# A nanobody against an HxlR family regulator

A helical surface that mixes acidic and hydrophobic side chains poses a chemical problem: a binder must cover the nonpolar groups without stripping the carboxylates of water and leaving them unpaired. Here, such a surface on an HxlR family transcriptional regulator from Flavobacteriales was the target of a ranked series of nanobody variants. All structures and binding outcomes were computed, and none was measured.

Target: MLANGGCPKTMLSIKDALEAVEGKWKLLILFSLSEKPKRFNELSKEVIGITDKMLSKELKLLEMNKLIKREAFDAVPPKVEYSITEHGMSLEKVLDELHFWGLSHRSRILSDW

Starting nanobody: EVQLLESGGGEVQPGGSLRLSCAASGFTSPSDQYSWYRQAPGKQREWVSHINGDGGTVYAESVKGRFTISRDNAKNTLYLQMSSLRAEDTAVYYCARLPGFFRAGEAVWGQGTLVTVKP

Predicted structure:
Amino acid sequence: MLANGGCPKTMLSIKDALEAVEGKWKLLILFSLSEKPKRFNELSKEVIGITDKMLSKELKLLEMNKLIKREAFDAVPPKVEYSITEHGMSLEKVLDELHFWGLSHRSRILSDW
Amino acid sequence: EVQLLESGGGEVQPGGSLRLSCAASGFTSPSDQYSWYRQAPGKQREWVSHINGDGGTVYAESVKGRFTISRDNAKNTLYLQMSSLRAEDTAVYYCARLPGFFRAGEAVWGQGTLVTVKP
């Protein structure tokens, strides 16, 4: 996608936000981690239908965007937990607004006229 | 914990107005988000309107321009001002407190208040 001198500055920031959360899995993972920190196996069980390969990929992307963090703890065997960051939690207001817009949108689409 | 009580329902002529109230008690917050829903006899519950913690509002298409949602944080009370009422607005009206996207928990519902629009 090329800017042809007419791309609004706000489009780039909206694109960045959408890329951080779009797809089947990122929001489900964030939702699960908003409850408490969890290990990989816990996430694999809670996010129904995700493969371990895909979960690993999505966790790396979420960590790169600083929406989650990965921590290793001293234990035998070593324990790794994922947790949502303050930055990740800040998405709540954005998602609430999308939800409420979606309620209005659904009502409009389903209106009987 | 949180308890919701609707009031203000009753019988009204077509074209008339009513104001519904929903008093919230228990652990409430100015950031709480509220909706009105309604359920006509024999139909599924349908969403009517929503107000977020920052005061933003959204409405179902069927009620836009006729209904106004508002809140009074000092009284912990949610309102639905209904005008230009029609027969199809006849329903039991429920208020609900909705959790934020990341907050675990269930929506909390009131018991409902009946609105009847009679010819």

Numbering runs sequentially along each chain, without an antibody scheme, and residues are the nanobody's unless assigned to the target. Each variant was made from the baseline, the best design up to that point, and compared with it.

## 1. Asn52→Phe

Asn52 in CDR2 had no assignable contacts, since the starting nanobody could not be placed reliably on the target. Once Asn52→Phe was introduced, the predicted interaction strengthened greatly, and this variant became the baseline. Phe52 lay against target Asp96, Glu97 and Phe100. Its broad ring probably covered both the aromatic partner and the carbon stems of the acids.

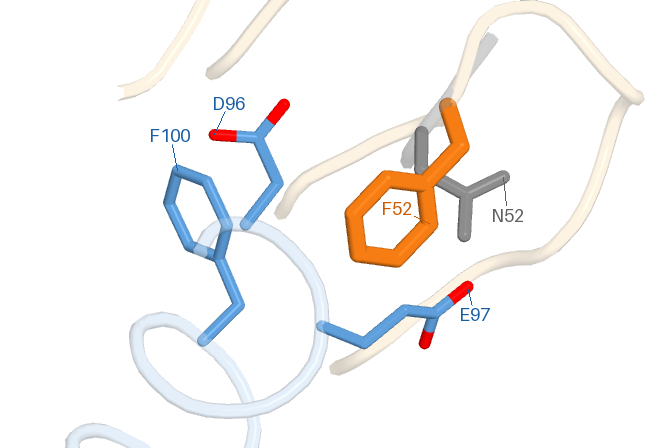
Asn52→Phe beside target Asp96, Glu97 and Phe100, with the old side chain gray, the new one orange and target residues blue. These views use one predicted model apiece and draw its polar contacts as dashes; the discussion ignores those that don't recur across predictions.

## 2. Phe52→Val

A small, branched side chain replaced the ring that met target Asp96, Glu97 and Phe100. Under Phe52→Val, predicted binding was far worse. No dependable pose emerged, perhaps because valine could not span the patch.

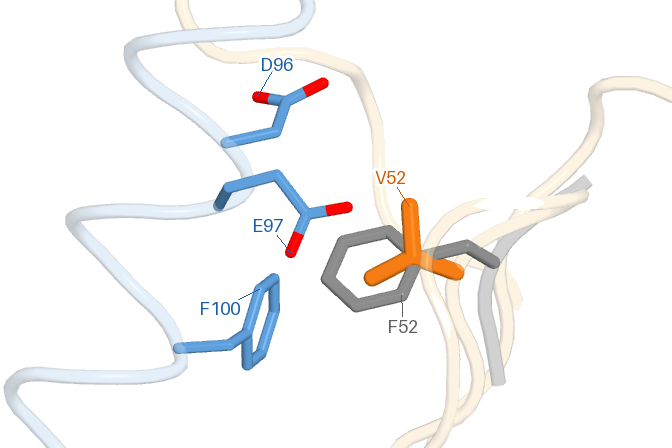
Phe52→Val beside target Asp96, Glu97 and Phe100.

## 3. Phe52→Met + Tyr59→Trp + Gly100→Glu

Besides the Phe52 ring, this variant altered CDR2's Tyr59, joined to target Ser104 by a backbone hydrogen bond, and CDR3's Gly100, which grazed target Glu92 and Asp96. Checked in silico, it looked like a major downgrade, with no settled pose. Glu100 may have repelled those acids, although its effect was not isolated.

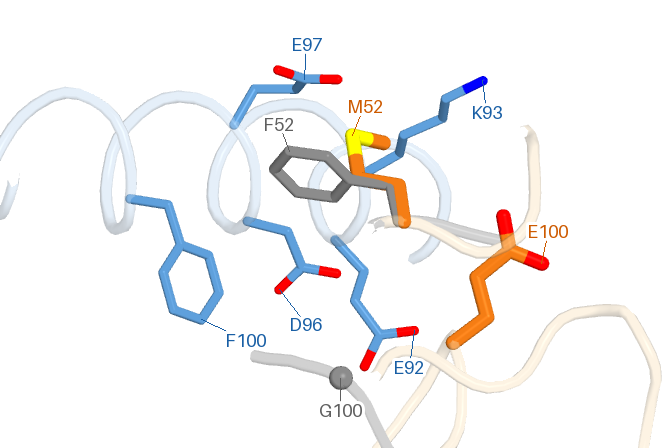
Phe52→Met + Gly100→Glu, laid onto the baseline pose near target Glu92, Asp96, Glu97 and Phe100.

## 4. Pro99→Ala + Gly100→Arg + Phe101→Gly

In CDR3, Pro99 and Gly100 brushed target Glu92, while Phe101 rested on target Leu95 and made a backbone hydrogen bond with target Asp96. For their joint replacement, the computed verdict was strongly unfavorable. The complex became uncertain, plausibly through the loss of a ring and a loosening of the loop.

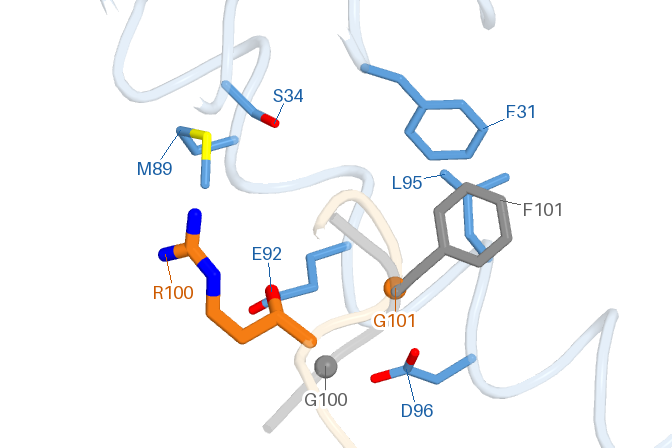
Gly100→Arg + Phe101→Gly near target Phe31, Glu92, Leu95 and Asp96.

## 5. Phe52→Thr

The Phe52→Thr variant exchanged the ring lying on target Asp96, Glu97 and Phe100 for a short alcohol. It was predicted to be much the weaker binder and could not be placed reliably. Like valine, threonine probably offered too little surface.

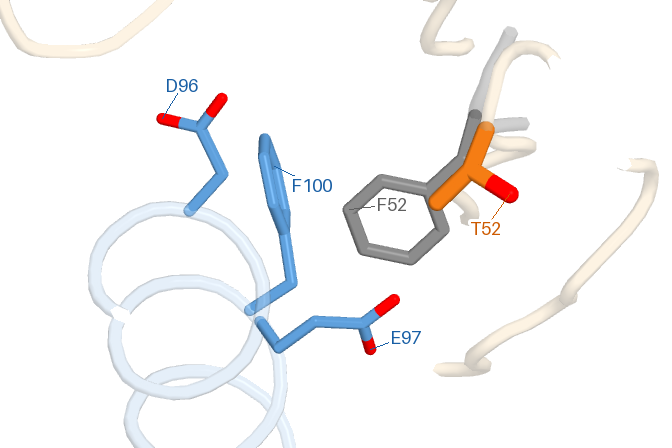
Phe52→Thr beside target Asp96, Glu97 and Phe100.

## 6. Phe102→Gln

Phe102 in CDR3 occupied a largely nonpolar pocket formed by target Leu30, Phe31, Ser34, Ile84, Met89, Glu92 and Leu95, with a backbone hydrogen bond to that glutamate. Once Phe102→Gln was introduced, the modelled interaction weakened sharply and lost its defined geometry. Burying an amide there would probably cost hydration for little return.

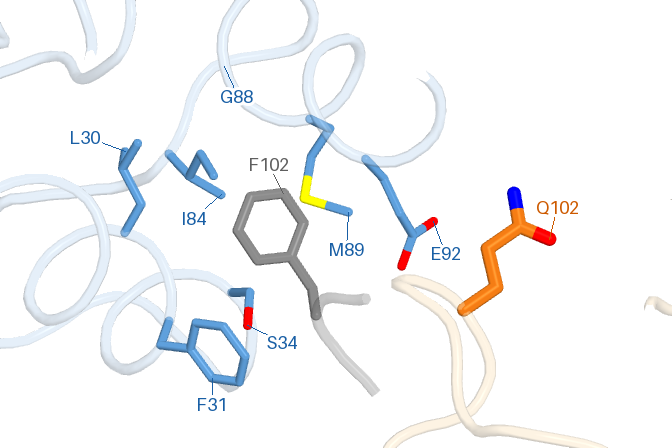
Phe102→Gln, laid onto the baseline pose among target Leu30, Phe31, Ile84 and Met89.

## 7. Gly105→His

Gly105 in CDR3 made no persistent contact with the target. Under Gly105→His, predicted binding was essentially unaffected, and the baseline kept glycine. Histidine found no lasting partner either, suggesting that this position lay outside the interface.

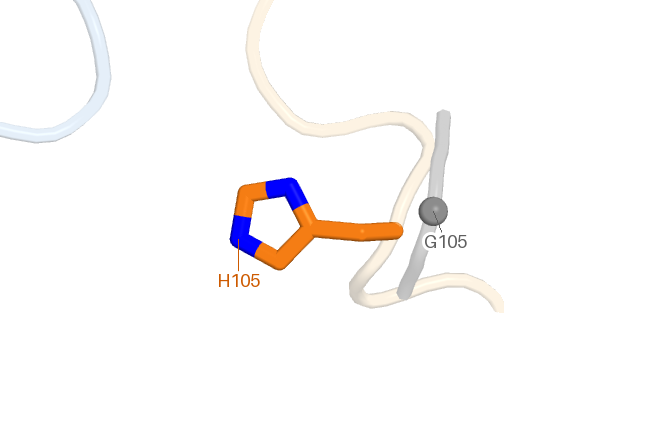
Gly105→His, with no target residue near enough to be drawn.

## 8. Phe52→Pro + Tyr59→Leu + Phe102→His

These mutations changed the ring beside target Phe100, the backbone partner of target Ser104 and the pocket residue. In silico, the combination looked like a severe downgrade. No credible pose remained, possibly because both phenylalanine contacts were disturbed at once.

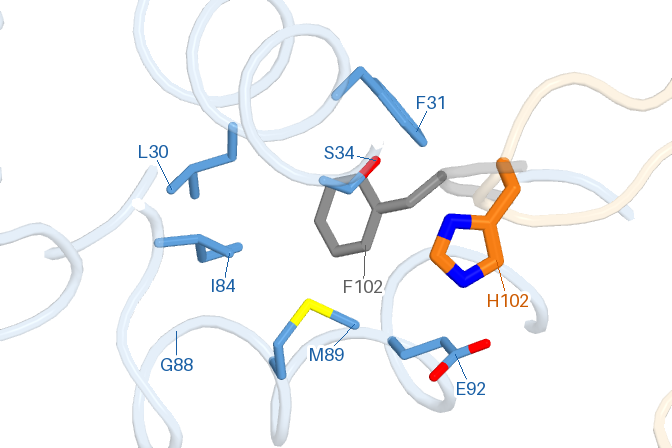
Phe102→His among target Leu30, Phe31, Ile84 and Met89.

## 9. Phe102→Tyr

Phe102→Tyr added only a hydroxyl to the ring seated against target Leu30, Ile84 and Met89. The predicted binding verdict was strongly unfavorable, and no trustworthy pose was found. The pocket may have lacked either room or a hydrogen-bonding partner for the oxygen.

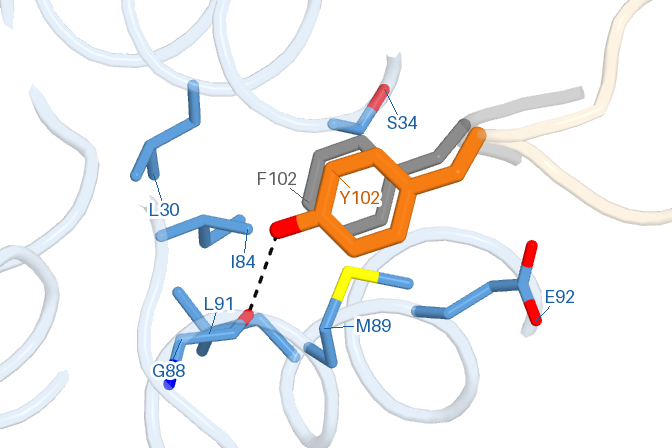
Phe102→Tyr among target Leu30, Ile84, Gly88, Met89 and Leu91.

## 10. Ala104→Pro

The Ala104→Pro variant changed a CDR3 residue that had no regular partner on the target. It was modelled as the weaker binder. Pro104 nevertheless reached target Phe31, and Arg103 gained a backbone hydrogen bond with target Glu92. These gains did not explain the decline; proline may have strained the loop.

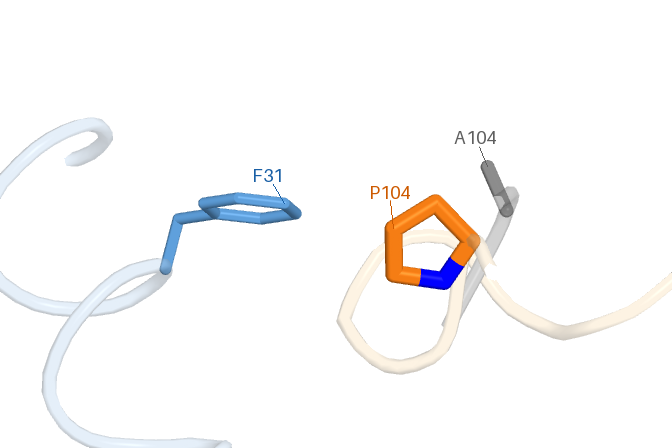
Ala104→Pro beside target Phe31.

## 11. Val58→Ala + Gly100→His + Phe102→Gln

Val58 in CDR2 leaned on target Phe100, Gly100 skimmed target Glu92 and Asp96, and Phe102 filled the pocket. Once all three were mutated, the predicted interaction weakened greatly, leaving no clear pose. Phe102→Gln had done as much alone and could account for the result.

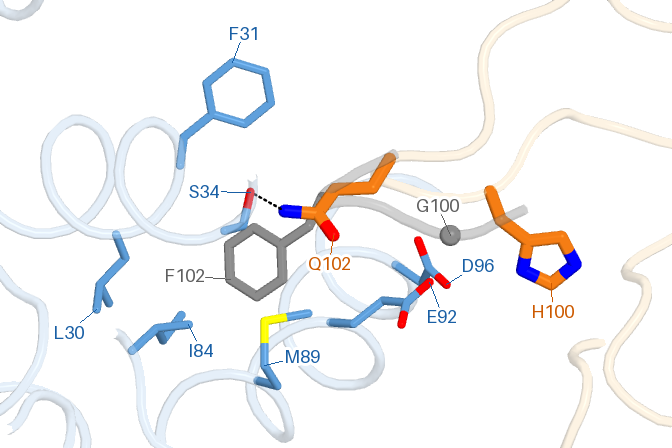
Gly100→His + Phe102→Gln near target Phe31, Met89, Glu92 and Asp96.

## 12. Phe52→Asp

A carboxylate replaced the ring adjoining target Asp96, Glu97 and Phe100. Under Phe52→Asp, computed binding was far worse and the pose was unresolved. Repulsion from the neighboring acids probably compounded the loss of packing.

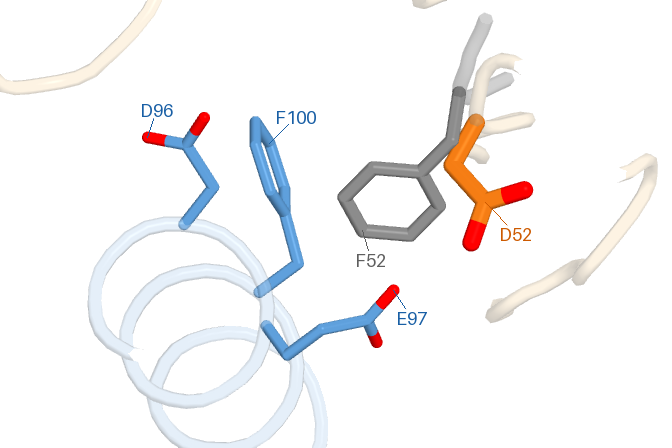
Phe52→Asp beside target Asp96, Glu97 and Phe100.

## 13. Val58→Gln + Tyr59→Asn + Phe102→Arg

Amides replaced the CDR2 partners of target Phe100 and Ser104, and arginine replaced the pocket ring. Checked computationally, the variant looked like a steep downgrade, without a reliable binding mode. A charge in the nonpolar pocket was a likely cause, though it was not tested separately.

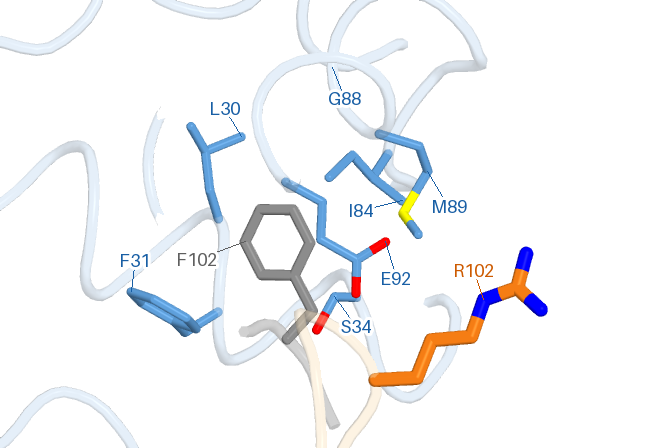
Phe102→Arg among target Leu30, Phe31, Met89 and Glu92.

## 14. Gln33→Lys

Gln33 in CDR1 formed a hydrogen bond with target Asp96. For Gln33→Lys, the predicted verdict was unfavorable. Lys33 made a salt bridge with the same aspartate, so the contacts alone did not explain the loss. The ion pair may not have repaid the cost of dehydrating its charges.

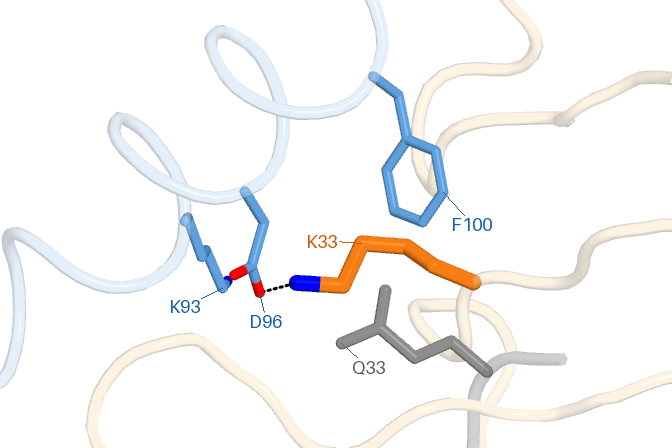
Gln33→Lys near target Lys93, Asp96 and Phe100.

## 15. Phe52→Leu

The Phe52→Leu variant put a sizable aliphatic group in place of the ring facing target Asp96, Glu97 and Phe100. It was predicted to be by far the weaker binder, and its placement was uncertain. Hydrophobicity alone seemed insufficient here, pointing to a need for a flat aromatic face.

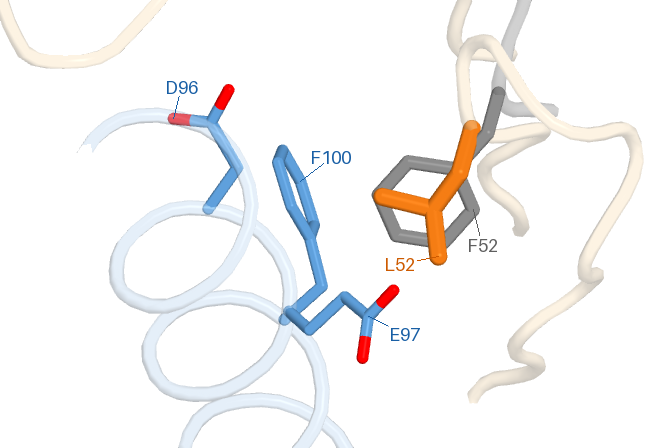
Phe52→Leu beside target Asp96, Glu97 and Phe100.

## 16. Phe52→Tyr + Leu98→Tyr + Ala104→Ser

Phe52 and CDR3's Leu98 both bore on target Phe100, while Ala104 lacked a steady contact. Once these mutations were introduced, the predicted interaction strengthened, and all three passed into the new baseline.

Tyr52 retained packing with target Glu97 and Phe100 but gave up target Asp96. Tyr98 hydrogen-bonded to that aspartate and lay against it and target His99 and Phe100. Ser104 lightly touched target Phe31, and Asp54 no longer sat near the like charge of target Glu97. Tyr98's added contacts and the eased repulsion may both have helped, but no single mutation could be credited.

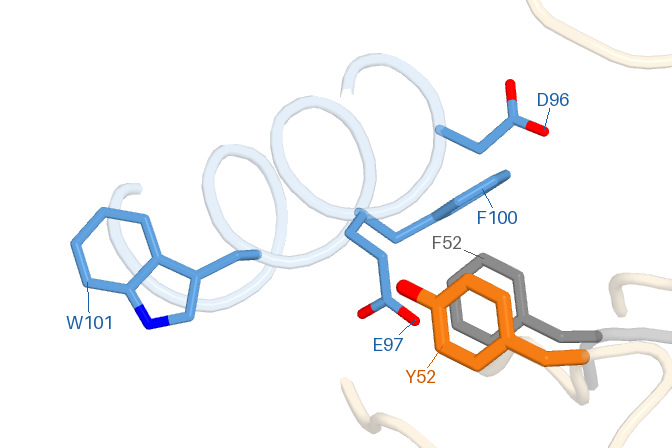
Phe52→Tyr beside target Asp96, Glu97, Phe100 and Trp101.

## 17. Tyr98→Val + Gly100→His + Phe102→Trp

In the new baseline, Tyr98 engaged target Asp96, His99 and Phe100, Gly100 grazed target Glu92 and Asp96, and Phe102 held the pocket. Under these mutations, predicted binding was far worse.

Trp102 stayed in the pocket, reaching target Leu91 and hydrogen-bonding to the backbone of target Gly88 and Met89, while His100 bonded to target Asp96. However, Val98 touched only target Phe100, positions 33 and 98 lost their hydrogen bonds to target Asp96, and Asp54 again approached target Glu97. The new contacts apparently failed to offset the disrupted network.

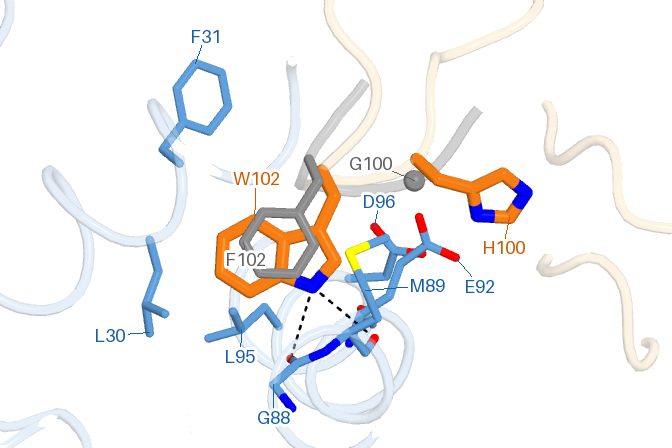
Gly100→His + Phe102→Trp near target Gly88, Met89, Glu92 and Asp96.

## 18. Gln33→Asp + Tyr98→Met + Phe102→Met

Gln33 and Tyr98 both hydrogen-bonded to target Asp96, and Phe102 sat in the pocket. In silico, replacing them looked like a large downgrade, with no convincing pose. An acid facing an acid and the removal of two rings could each have contributed.

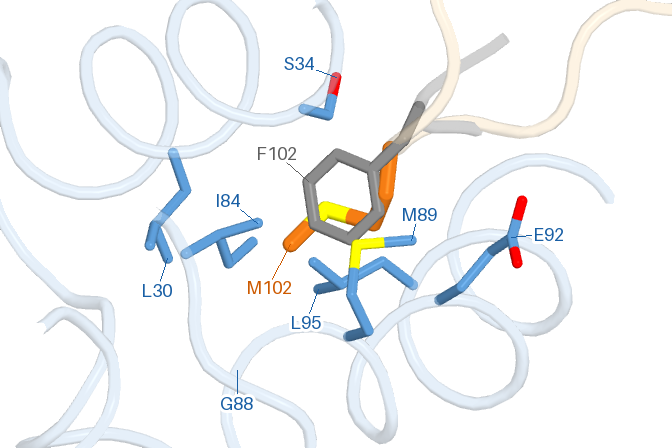
Phe102→Met among target Leu30, Ile84, Met89 and Leu95.

## 19. Gln33→Arg + His50→Tyr + Val58→Met

In the baseline, Gln33 bonded to target Asp96, CDR2's His50 rested on target Phe100, and Val58 brushed target Phe100 and Ser104. The variant replacing them was predicted to be much the weaker binder.

Arg33 formed a salt bridge with target Asp96, Tyr50 met target Phe100, and Met58 contacted target Phe100 and Trp101. Meanwhile, Tyr52 left target Phe100 and Tyr98 lost its hydrogen bond to target Asp96. Together, the larger side chains may have displaced useful neighbors.

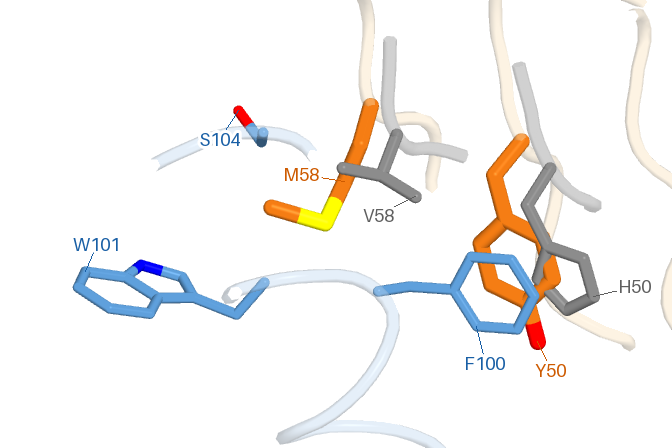
His50→Tyr + Val58→Met near target Phe100, Trp101 and Ser104.

## What the site asks of a binder

The best design was variant 16, predicted to bind far better than the start, with moderate confidence in its modelled interface. Relative to the start, it carried Asn52→Tyr + Leu98→Tyr + Ala104→Ser.

Final nanobody: EVQLLESGGGEVQPGGSLRLSCAASGFTSPSDQYSWYRQAPGKQREWVSHIYGDGGTVYAESVKGRFTISRDNAKNTLYLQMSSLRAEDTAVYYCARYPGFFRSGEAVWGQGTLVTVKP

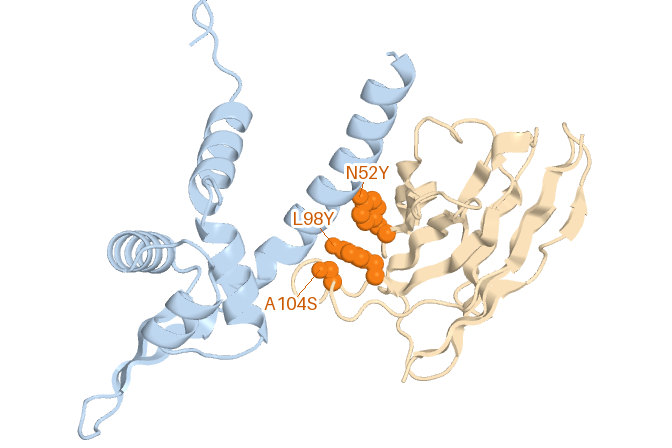
The final complex, with the target pale blue, the nanobody pale orange and side chains differing from the start as orange spheres.

The predictions favored phenylalanine at position 102 for the nonpolar pocket and an aromatic ring at 52 beside target Glu97 and Phe100. Around target Asp96, they favored neutral hydrogen-bond donors: Gln33 and, on the evidence of combined mutations only, Tyr98.

Other contacts were never tested singly. Phe101 covered target Phe31 and Leu95, Trp47 and His50 met target Phe100, and Tyr59 bonded to target Ser104. Glu61 and Arg103 formed salt bridges with target Arg108 and Glu92, respectively.

The predictions argued against nonaromatic residues at 52, added polarity at 102, lysine at 33 and proline at 104. They favored preserving the fitted rings and their neighboring hydrogen bonds over simply adding contacts.